Reading a Designed Interface: Side-Chain Replacements on a Two-Helix Binder

The target is the restriction system protein Mrr-like N-terminal domain-containing protein, from bacteria.

Target sequence: MPIPDFQSIMLPLLKLCDDGKEYTNREAIEALSQDFGLTEDEQKELLPSGQQCVFDNRVAWARAHMKMARLFENTRRGVFRITERGLDVLKKNPTEINLRFLRQFPEYEEAREKHKENRQQASSPEVEEQESENKTPAEQLEEAYQTLRNNLAREILTHSN

Starting binder sequence: DDDDDDDDDDDDEFDFMMNFAGKEYIAMVKDFKKLLKELEKELKKAKKKGGDDDEIEELEKLAKKVVKGIKKLGKIMQNIYDDILELF

Here is the predicted structure of the unmutated complex.
């Protein structure tokens, strides 16, 4: 099975933390790896550049969005826990948590509005956001890099040898 | 240790999130700078051998594409920095 995208991680991550205890990112990653049934190879799979694990990157990004929505709070450096709002969400027994679900929270929507204003959106922000929202920033960067790198490598090899 | 350490949690989270994109960015720029150095070396070699204008022009176009690639990665990284900054 493919490694889950960061939006698919959100509900399981919230459920993991429903005991109200503190978690580190590493602890959450390890527990979710078991919950998703990731093989050792999938747990260690790196982004194409070789700098970081795909799953670690996706868990971190899911957590960041959920913190922005106030479903998690940091208790100290590198340590977080579910909030009362996060527990209330779980009580409603949602079938899925994704970015659209998070828009119901005012703190999240306020941050999104600042993001749009600062980025200077091109044409159709809602459509463009839906198309790119399944990828973390590192994954978006990696795609652009691989496209540029592959085109350059082909041209360089035909001339350098 | 005193309670002063716990009021910087947002800064630590910013650094944490930046680390994921930043590792990729640094490695990607380093790779393109290496490619640019290799193209510069090939350009010098072609000019010394008396390579014709078409060969030199093609190598210059490739070097420009590498520079544009570095600039594009930088723009994407700046957008990522701004997005992460808005979270905190």

Computed predictions, not laboratory measurements, supply every structure and every verdict on binding below.

Could Phe16Lys together with Asp31Ala, both in the binder's first helix, weaken the starting design's interaction with the target? Yes, the pair likely weakens it, and by a wide margin, so the starting design remains the incumbent. There, Phe16 rests against the target's Asn25 and Ala60, while Asp31 hydrogen-bonds to Tyr145 and forms a salt bridge with Arg149. The new design has no reliably predicted pose, so its contacts cannot be read. Losing the negative charge opposite Arg149 may contribute, but the two replacements are not separated.

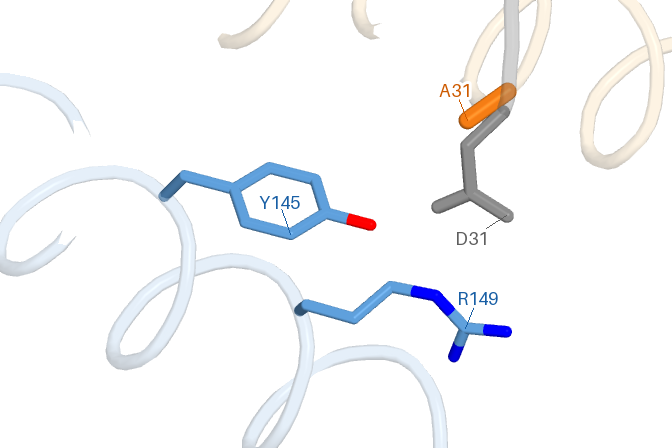
Close-up of Asp31Ala, with the variant laid onto the earlier design's pose: old side chain gray, new one orange, and the target's Tyr145 and Arg149 blue. In every panel, a dashed line is a polar contact in that particular model; only those that persist from model to model count as bonds in the text.

Is binding to the target preserved, improved, or reduced following Gly69Tyr and Glu86Val, both in the second helix? Improved, by prediction, and this design becomes the incumbent. Gly69 has only a faint contact with the target's Leu148; Tyr69 packs against Leu148, Asn151 and Leu152. Glu86 lies on Lys114 and His115 and hydrogen-bonds to Asn118, whereas Val86 gives up that bond and sits on Ala111 and His115. The ring at 69 probably helps by covering greasy surface, though the credit cannot be divided.

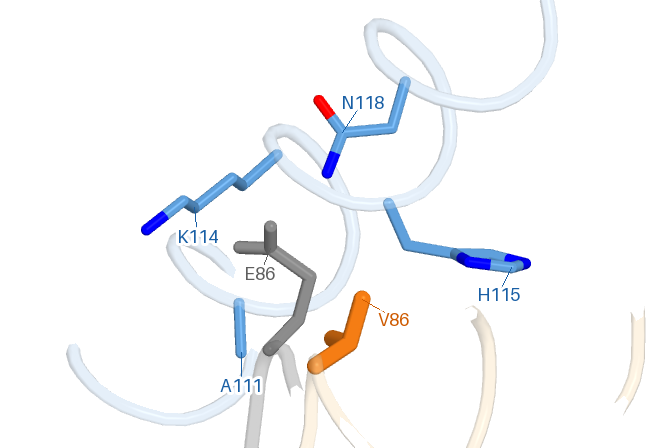
Close-up of Glu86Val, with the target's Ala111, Lys114, His115 and Asn118.

What is the expected affinity change for the variant carrying Phe32Tyr in the first helix and Ile80Val in the second? A large decrease; the incumbent stays. In it, Phe32 nestles among the target's Tyr145, Leu148, Arg149 and Leu152, and Ile80 touches Pro137 and Leu141. Both replacements look mild, yet the predicted pose is too uncertain to show what either new side chain does. One possible reason is that tyrosine brings a polar hydroxyl to a largely greasy site.

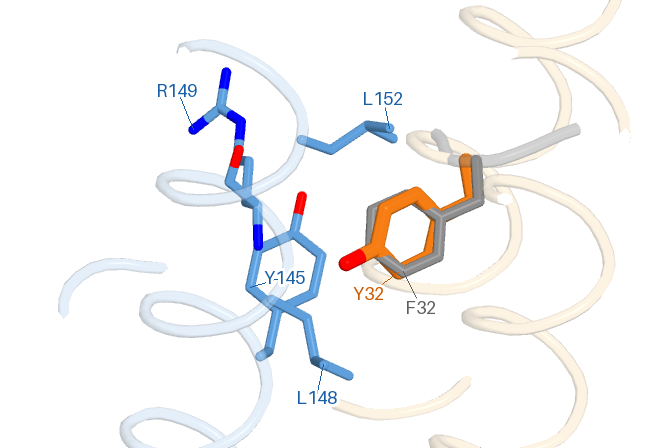
Close-up of Phe32Tyr, with the target's Tyr145, Leu148, Arg149 and Leu152.

Could Met28Tyr, in the middle of the first helix, weaken the interaction with the target? Unlikely; it should strengthen it, and the design is carried forward as the incumbent. Old and new side chains pack on the same target residues: Leu141, Glu142 and Tyr145. Nearby, the binder's Glu24 no longer sits close to the like-charged Glu142. With no other replacement present, the predicted gain belongs to this one, perhaps because a flat aromatic ring suits this surface better than a flexible methionine.

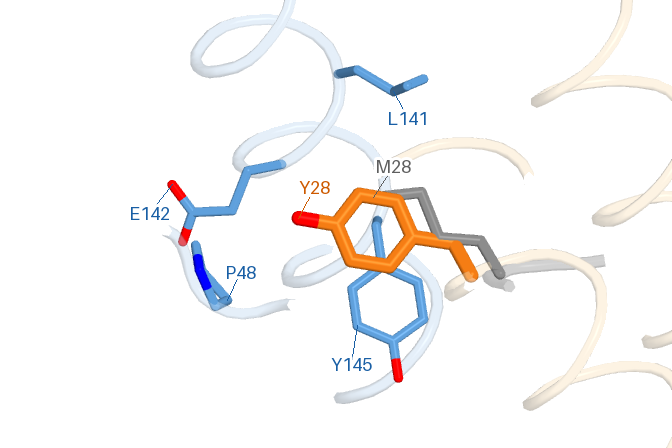
Close-up of Met28Tyr, with the target's Pro48, Leu141, Glu142 and Tyr145.

Is binding to the target preserved, improved, or reduced following Glu24His in the first helix and Leu73Phe in the second? Reduced, and severely, according to the prediction; the incumbent is kept. Its Glu24 packs on the target's Leu47 and Ser49 and hydrogen-bonds to Ser49 and Gln52. His24 keeps a bond to Ser49 but loses Gln52. Phe73 holds Leu73's contacts with Tyr145 and Leu148 and adds Leu141 and Ala144. Those contacts do not explain so large a drop.

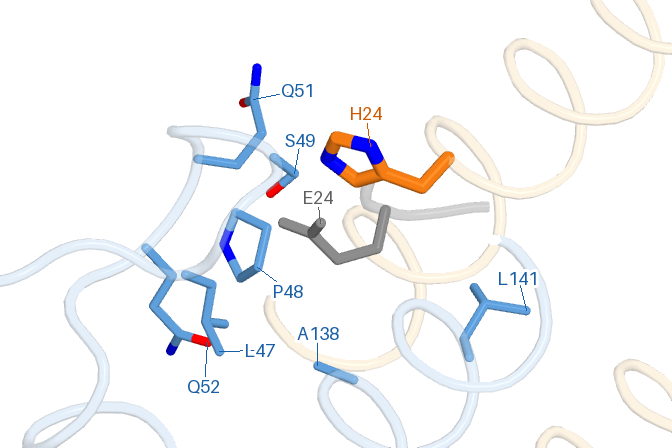
Close-up of Glu24His, with the target's Leu47, Pro48, Ser49, Gln51, Gln52, Ala138 and Leu141.

What is the expected affinity change for the Tyr28Phe, Ile80Ala variant? None to speak of, so the incumbent is unchanged. Phe28 retains the contacts of Tyr28 with the target's Leu141, Glu142 and Tyr145 and adds Ser49. Ala80 still touches Pro137 but no longer reaches Leu141. Meanwhile Glu24 loses its hold on Leu47 and Ser49, and Asp15 gains a salt bridge with Arg77. The aromatic ring at 28 survives the replacement, which may be why little changes.

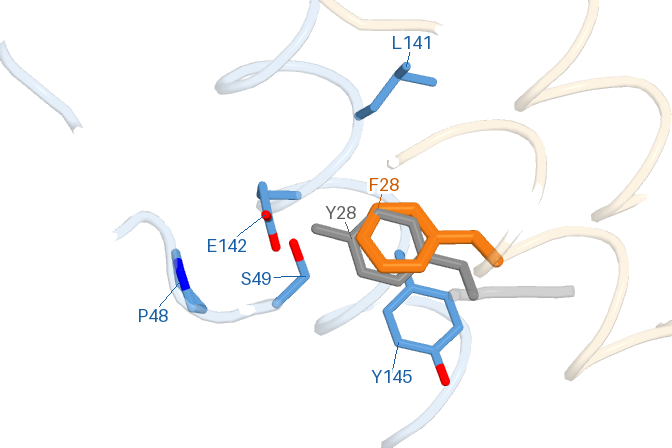
Close-up of Tyr28Phe, with the target's Pro48, Ser49, Leu141, Glu142 and Tyr145.

Could Asp10Pro, near the start of the first helix, together with Phe32Tyr further along it, weaken the interaction with the target? Yes, it likely does, and heavily; the incumbent stands. Asp10 has only a slight contact with the target's Lys67, and Pro10 has none that lasts. Tyr32 keeps Tyr145, Arg149 and Leu152, and its side chain hydrogen-bonds to the backbone of Arg149, but it loses Leu148. The added hydroxyl may again suit this greasy site poorly, though proline could share the blame.

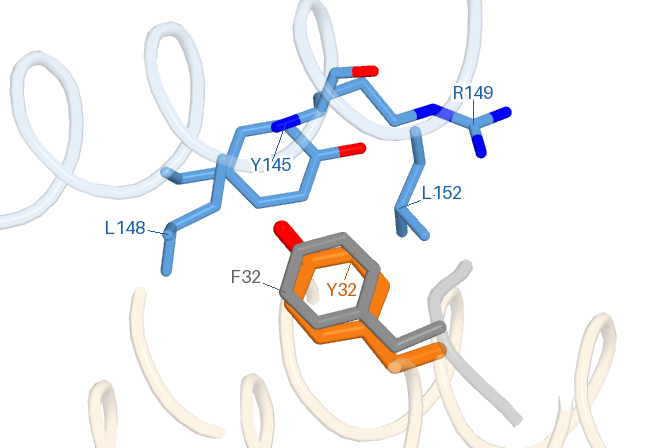
Close-up of Phe32Tyr, with the target's Tyr145, Leu148, Arg149 and Leu152.

Is binding to the target preserved, improved, or reduced following Glu24Met and Leu73Lys? Reduced, with a large predicted loss, and the incumbent holds. It has Glu24 hydrogen-bonded to the target's Ser49 and Gln52, and Leu73 packed on Tyr145 and Leu148. No trustworthy pose emerges for the new design, so neither new side chain can be placed. A charged lysine probably fits badly where leucine met greasy neighbors, but methionine's share is unknown.

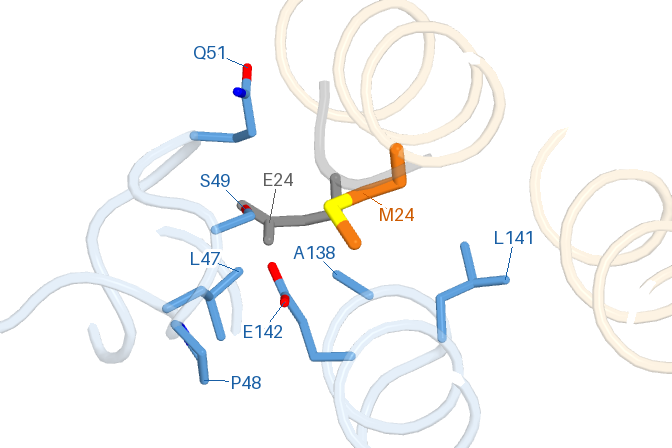
Close-up of Glu24Met, with the target's Leu47, Pro48, Ser49, Gln51, Ala138, Leu141 and Glu142.

What is the expected affinity change for the variant with Glu24Lys and, at the binder's tail end, Phe88Ile? A decrease, so the incumbent is retained. Lys24 trades the contacts with the target's Leu47, Ser49 and Gln52 for a hydrogen bond to Gln51. Ile88 loses a faint touch on Ala64 and Met68. The whole pose also shifts: Leu62 leaves Ile156, Val86 leaves His115 and Leu87 leaves Trp61. That wider loosening probably matters, whichever replacement causes it.

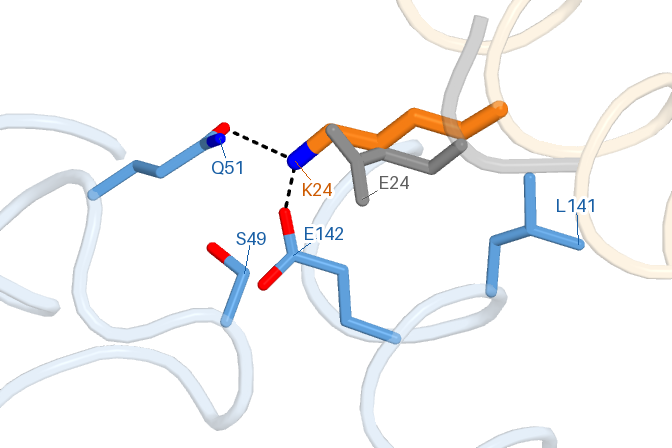
Close-up of Glu24Lys, with the old binder laid onto the new pose and the target's Ser49, Gln51, Leu141 and Glu142.

Could Leu87Asn, near the end of the second helix, weaken the interaction with the target? Yes, it likely weakens it, and the incumbent keeps its leucine. Leu87 packs against the target's Trp61, His65 and Met68; Asn87 makes no steady contact at all. Since this replacement stands alone, the predicted loss is its own. The likely reason is that asparagine's polar side chain is a poor substitute for leucine beside tryptophan and methionine.

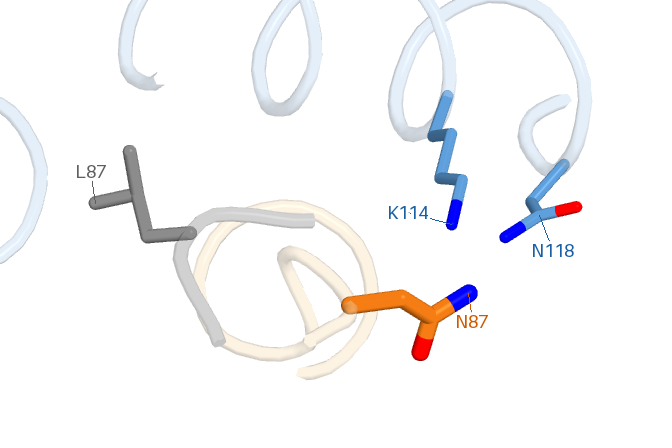
Close-up of Leu87Asn, with the old binder laid onto the new pose and the target's Lys114 and Asn118.

Is binding to the target preserved, improved, or reduced following Glu55Asp, early in the second helix? Preserved, as far as the prediction can tell, and the incumbent goes on unchanged. Glu55 only grazes the target's His159, and the shorter Asp55 does not reach it steadily. The charge is the same and there was little contact to lose, which probably accounts for the small effect.

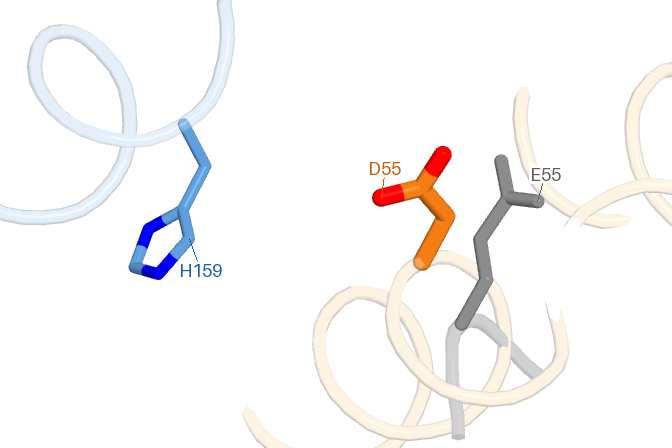
Close-up of Glu55Asp, with the target's His159.

What is the expected affinity change for the Asp10Lys, Glu24Thr variant? None to speak of; the incumbent stays in place. Lys10 swaps a faint touch on the target's Lys67 for a hydrogen bond from its own backbone to Arg77. Thr24 gives up Leu47, Ser49 and Gln52 and packs on Leu141 instead. Elsewhere, Tyr28 gains a hydrogen bond to Glu142 but leaves Leu141. Gains and losses may roughly cancel, and the pair hides what each replacement does alone.

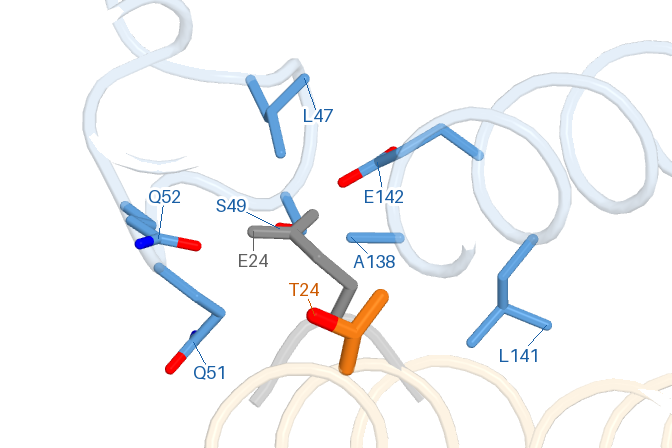
Close-up of Glu24Thr, with the target's Leu47, Ser49, Gln51, Gln52, Ala138, Leu141 and Glu142.

Could the neighboring replacements Phe20Leu and Ala21Leu, in the first helix, weaken the interaction with the target? Unlikely; together they should strengthen it, and they join the incumbent. Phe20 packs on the target's Gln52, Asp56, Asn57 and Ala60, while Leu20 keeps only Gln52. Ala21 barely meets Ala138 and Leu141; Leu21 packs on Pro137 and Ala138. The larger greasy side chain at 21 may outweigh what is lost at 20, but the two are never tested apart.

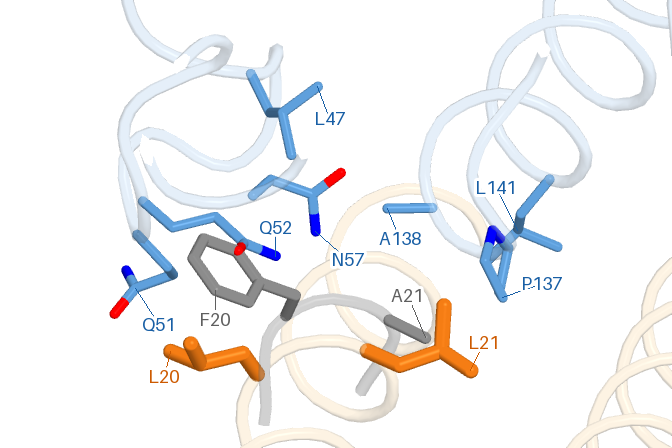
Close-up of Phe20Leu and Ala21Leu, with the target's Leu47, Gln51, Gln52, Asn57, Pro137, Ala138 and Leu141.

Is binding to the target preserved, improved, or reduced following Met17Gly and Glu24Phe, both in the first helix? Reduced, by a large predicted margin, leaving the incumbent as it was. Met17 packs on the target's Ala60 and Trp61; Gly17, with no side chain, touches nothing steadily. Phe24 packs on Ser49 and Gln51 but loses glutamate's hydrogen bonds to Ser49. Asp10 also loses its salt bridge with Lys67. The missing greasy side chain at 17 is a plausible cause, not an isolated one.

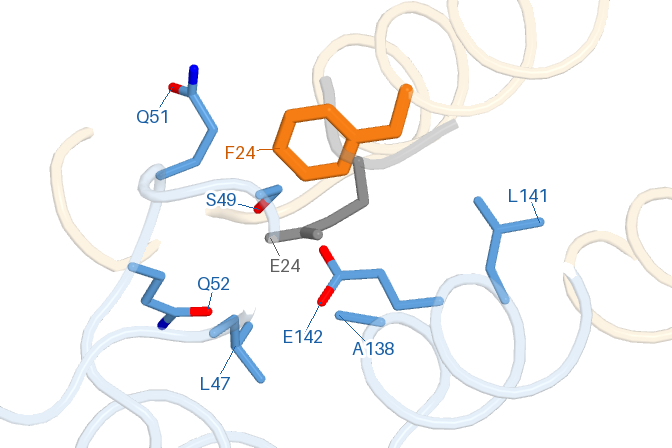
Close-up of Glu24Phe, with the target's Leu47, Ser49, Gln51, Gln52, Ala138, Leu141 and Glu142.

What is the expected affinity change for the variant with Ile76Ala, Ile80Ala and Val86Ala, all in the second helix? An increase, and the design becomes the incumbent. Ala76 only brushes the target's Leu141 and Ala144, Ala80 keeps Pro137 but drops Gln140 and Leu141, and Ala86 stays on His115. Far away, Asp12 exchanges its salt bridge with Arg77 for one with Arg63 and gains hydrogen bonds to Asn25 and Asn74. Those polar gains may help, but the contacts do not show how three smaller side chains bring them about.

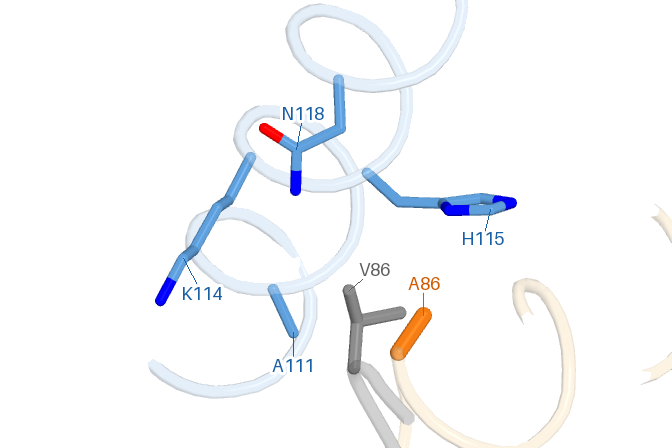
Close-up of Val86Ala, with the target's Ala111, Lys114, His115 and Asn118.

Could Asp10Asn in the first helix and Asp83Gln in the second weaken the interaction with the target? Unlikely; it should stay similar, and the incumbent is not replaced. Asn10 loses the salt bridge with the target's Lys67 and barely meets Arg77. Gln83 gives up a hydrogen bond to His115 and a salt bridge with Arg119, but packs on Trp61 and hydrogen-bonds to Gln140. These new contacts may offset the lost charge pairs.

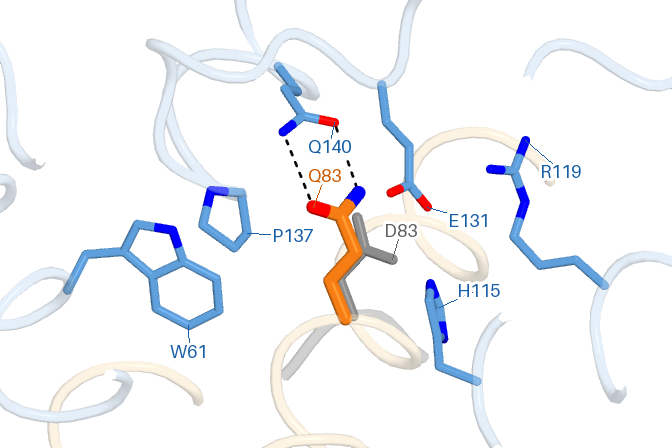
Close-up of Asp83Gln, with the target's Trp61, His115, Arg119, Glu131, Pro137 and Gln140.

The best design overall is therefore the one that gained Ile76Ala, Ile80Ala and Val86Ala on top of Gly69Tyr, Met28Tyr, Phe20Leu and Ala21Leu. It is predicted to bind far better than the starting design.

Final binder sequence: DDDDDDDDDDDDEFDFMMNLLGKEYIAYVKDFKKLLKELEKELKKAKKKGGDDDEIEELEKLAKKVVKYIKKLGKAMQNAYDDILALF

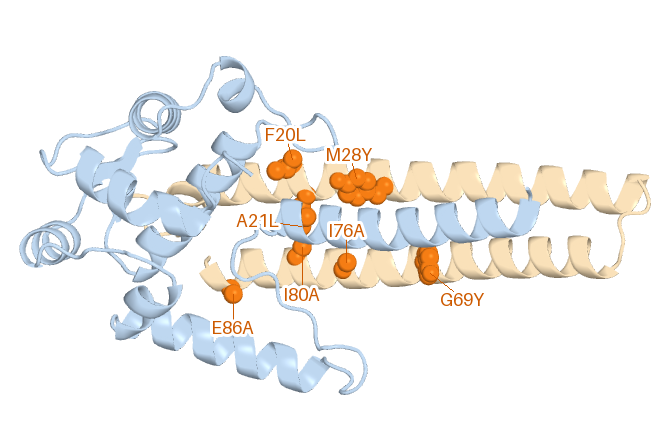
The whole final complex, with the target pale blue, the binder pale orange, and the side chains that differ from the start shown as orange spheres.

What does this target want from a binder? The predictions favor greasy and aromatic side chains along the middle of both helices. The clearest evidence comes from replacements made alone: leucine at 87, against Trp61, His65 and Met68, should not become asparagine, and an aromatic ring at 28 is preferred to methionine. Phenylalanine appears equally acceptable there. Phe32 looks worth keeping, since tyrosine accompanies a large predicted loss each time it appears, though always with a partner. Met17 and Leu73 also look best left alone, with the same doubt. Tyrosine at 69 and leucine at 20 and 21 belong to improved designs, but none is proven singly.

Bigger is not always better. Alanine at 76, 80 and 86 is favored as a set, even though it makes fewer direct contacts.

Around this core, acidic side chains suit the target's basic residues: Asp12 and Glu13 face Arg63, Asp15 faces Arg77, and Asp31 faces Arg149. At 24, glutamate is the safest choice: histidine, methionine, phenylalanine and lysine all occur in weakened designs, while threonine appears in one that holds steady. Positions 10, 55 and 83 seem more forgiving, although proline at 10 appears only in a much weaker design. Above all, the predictions advise against putting polar or charged groups into the greasy center, or stripping away side chains that anchor it.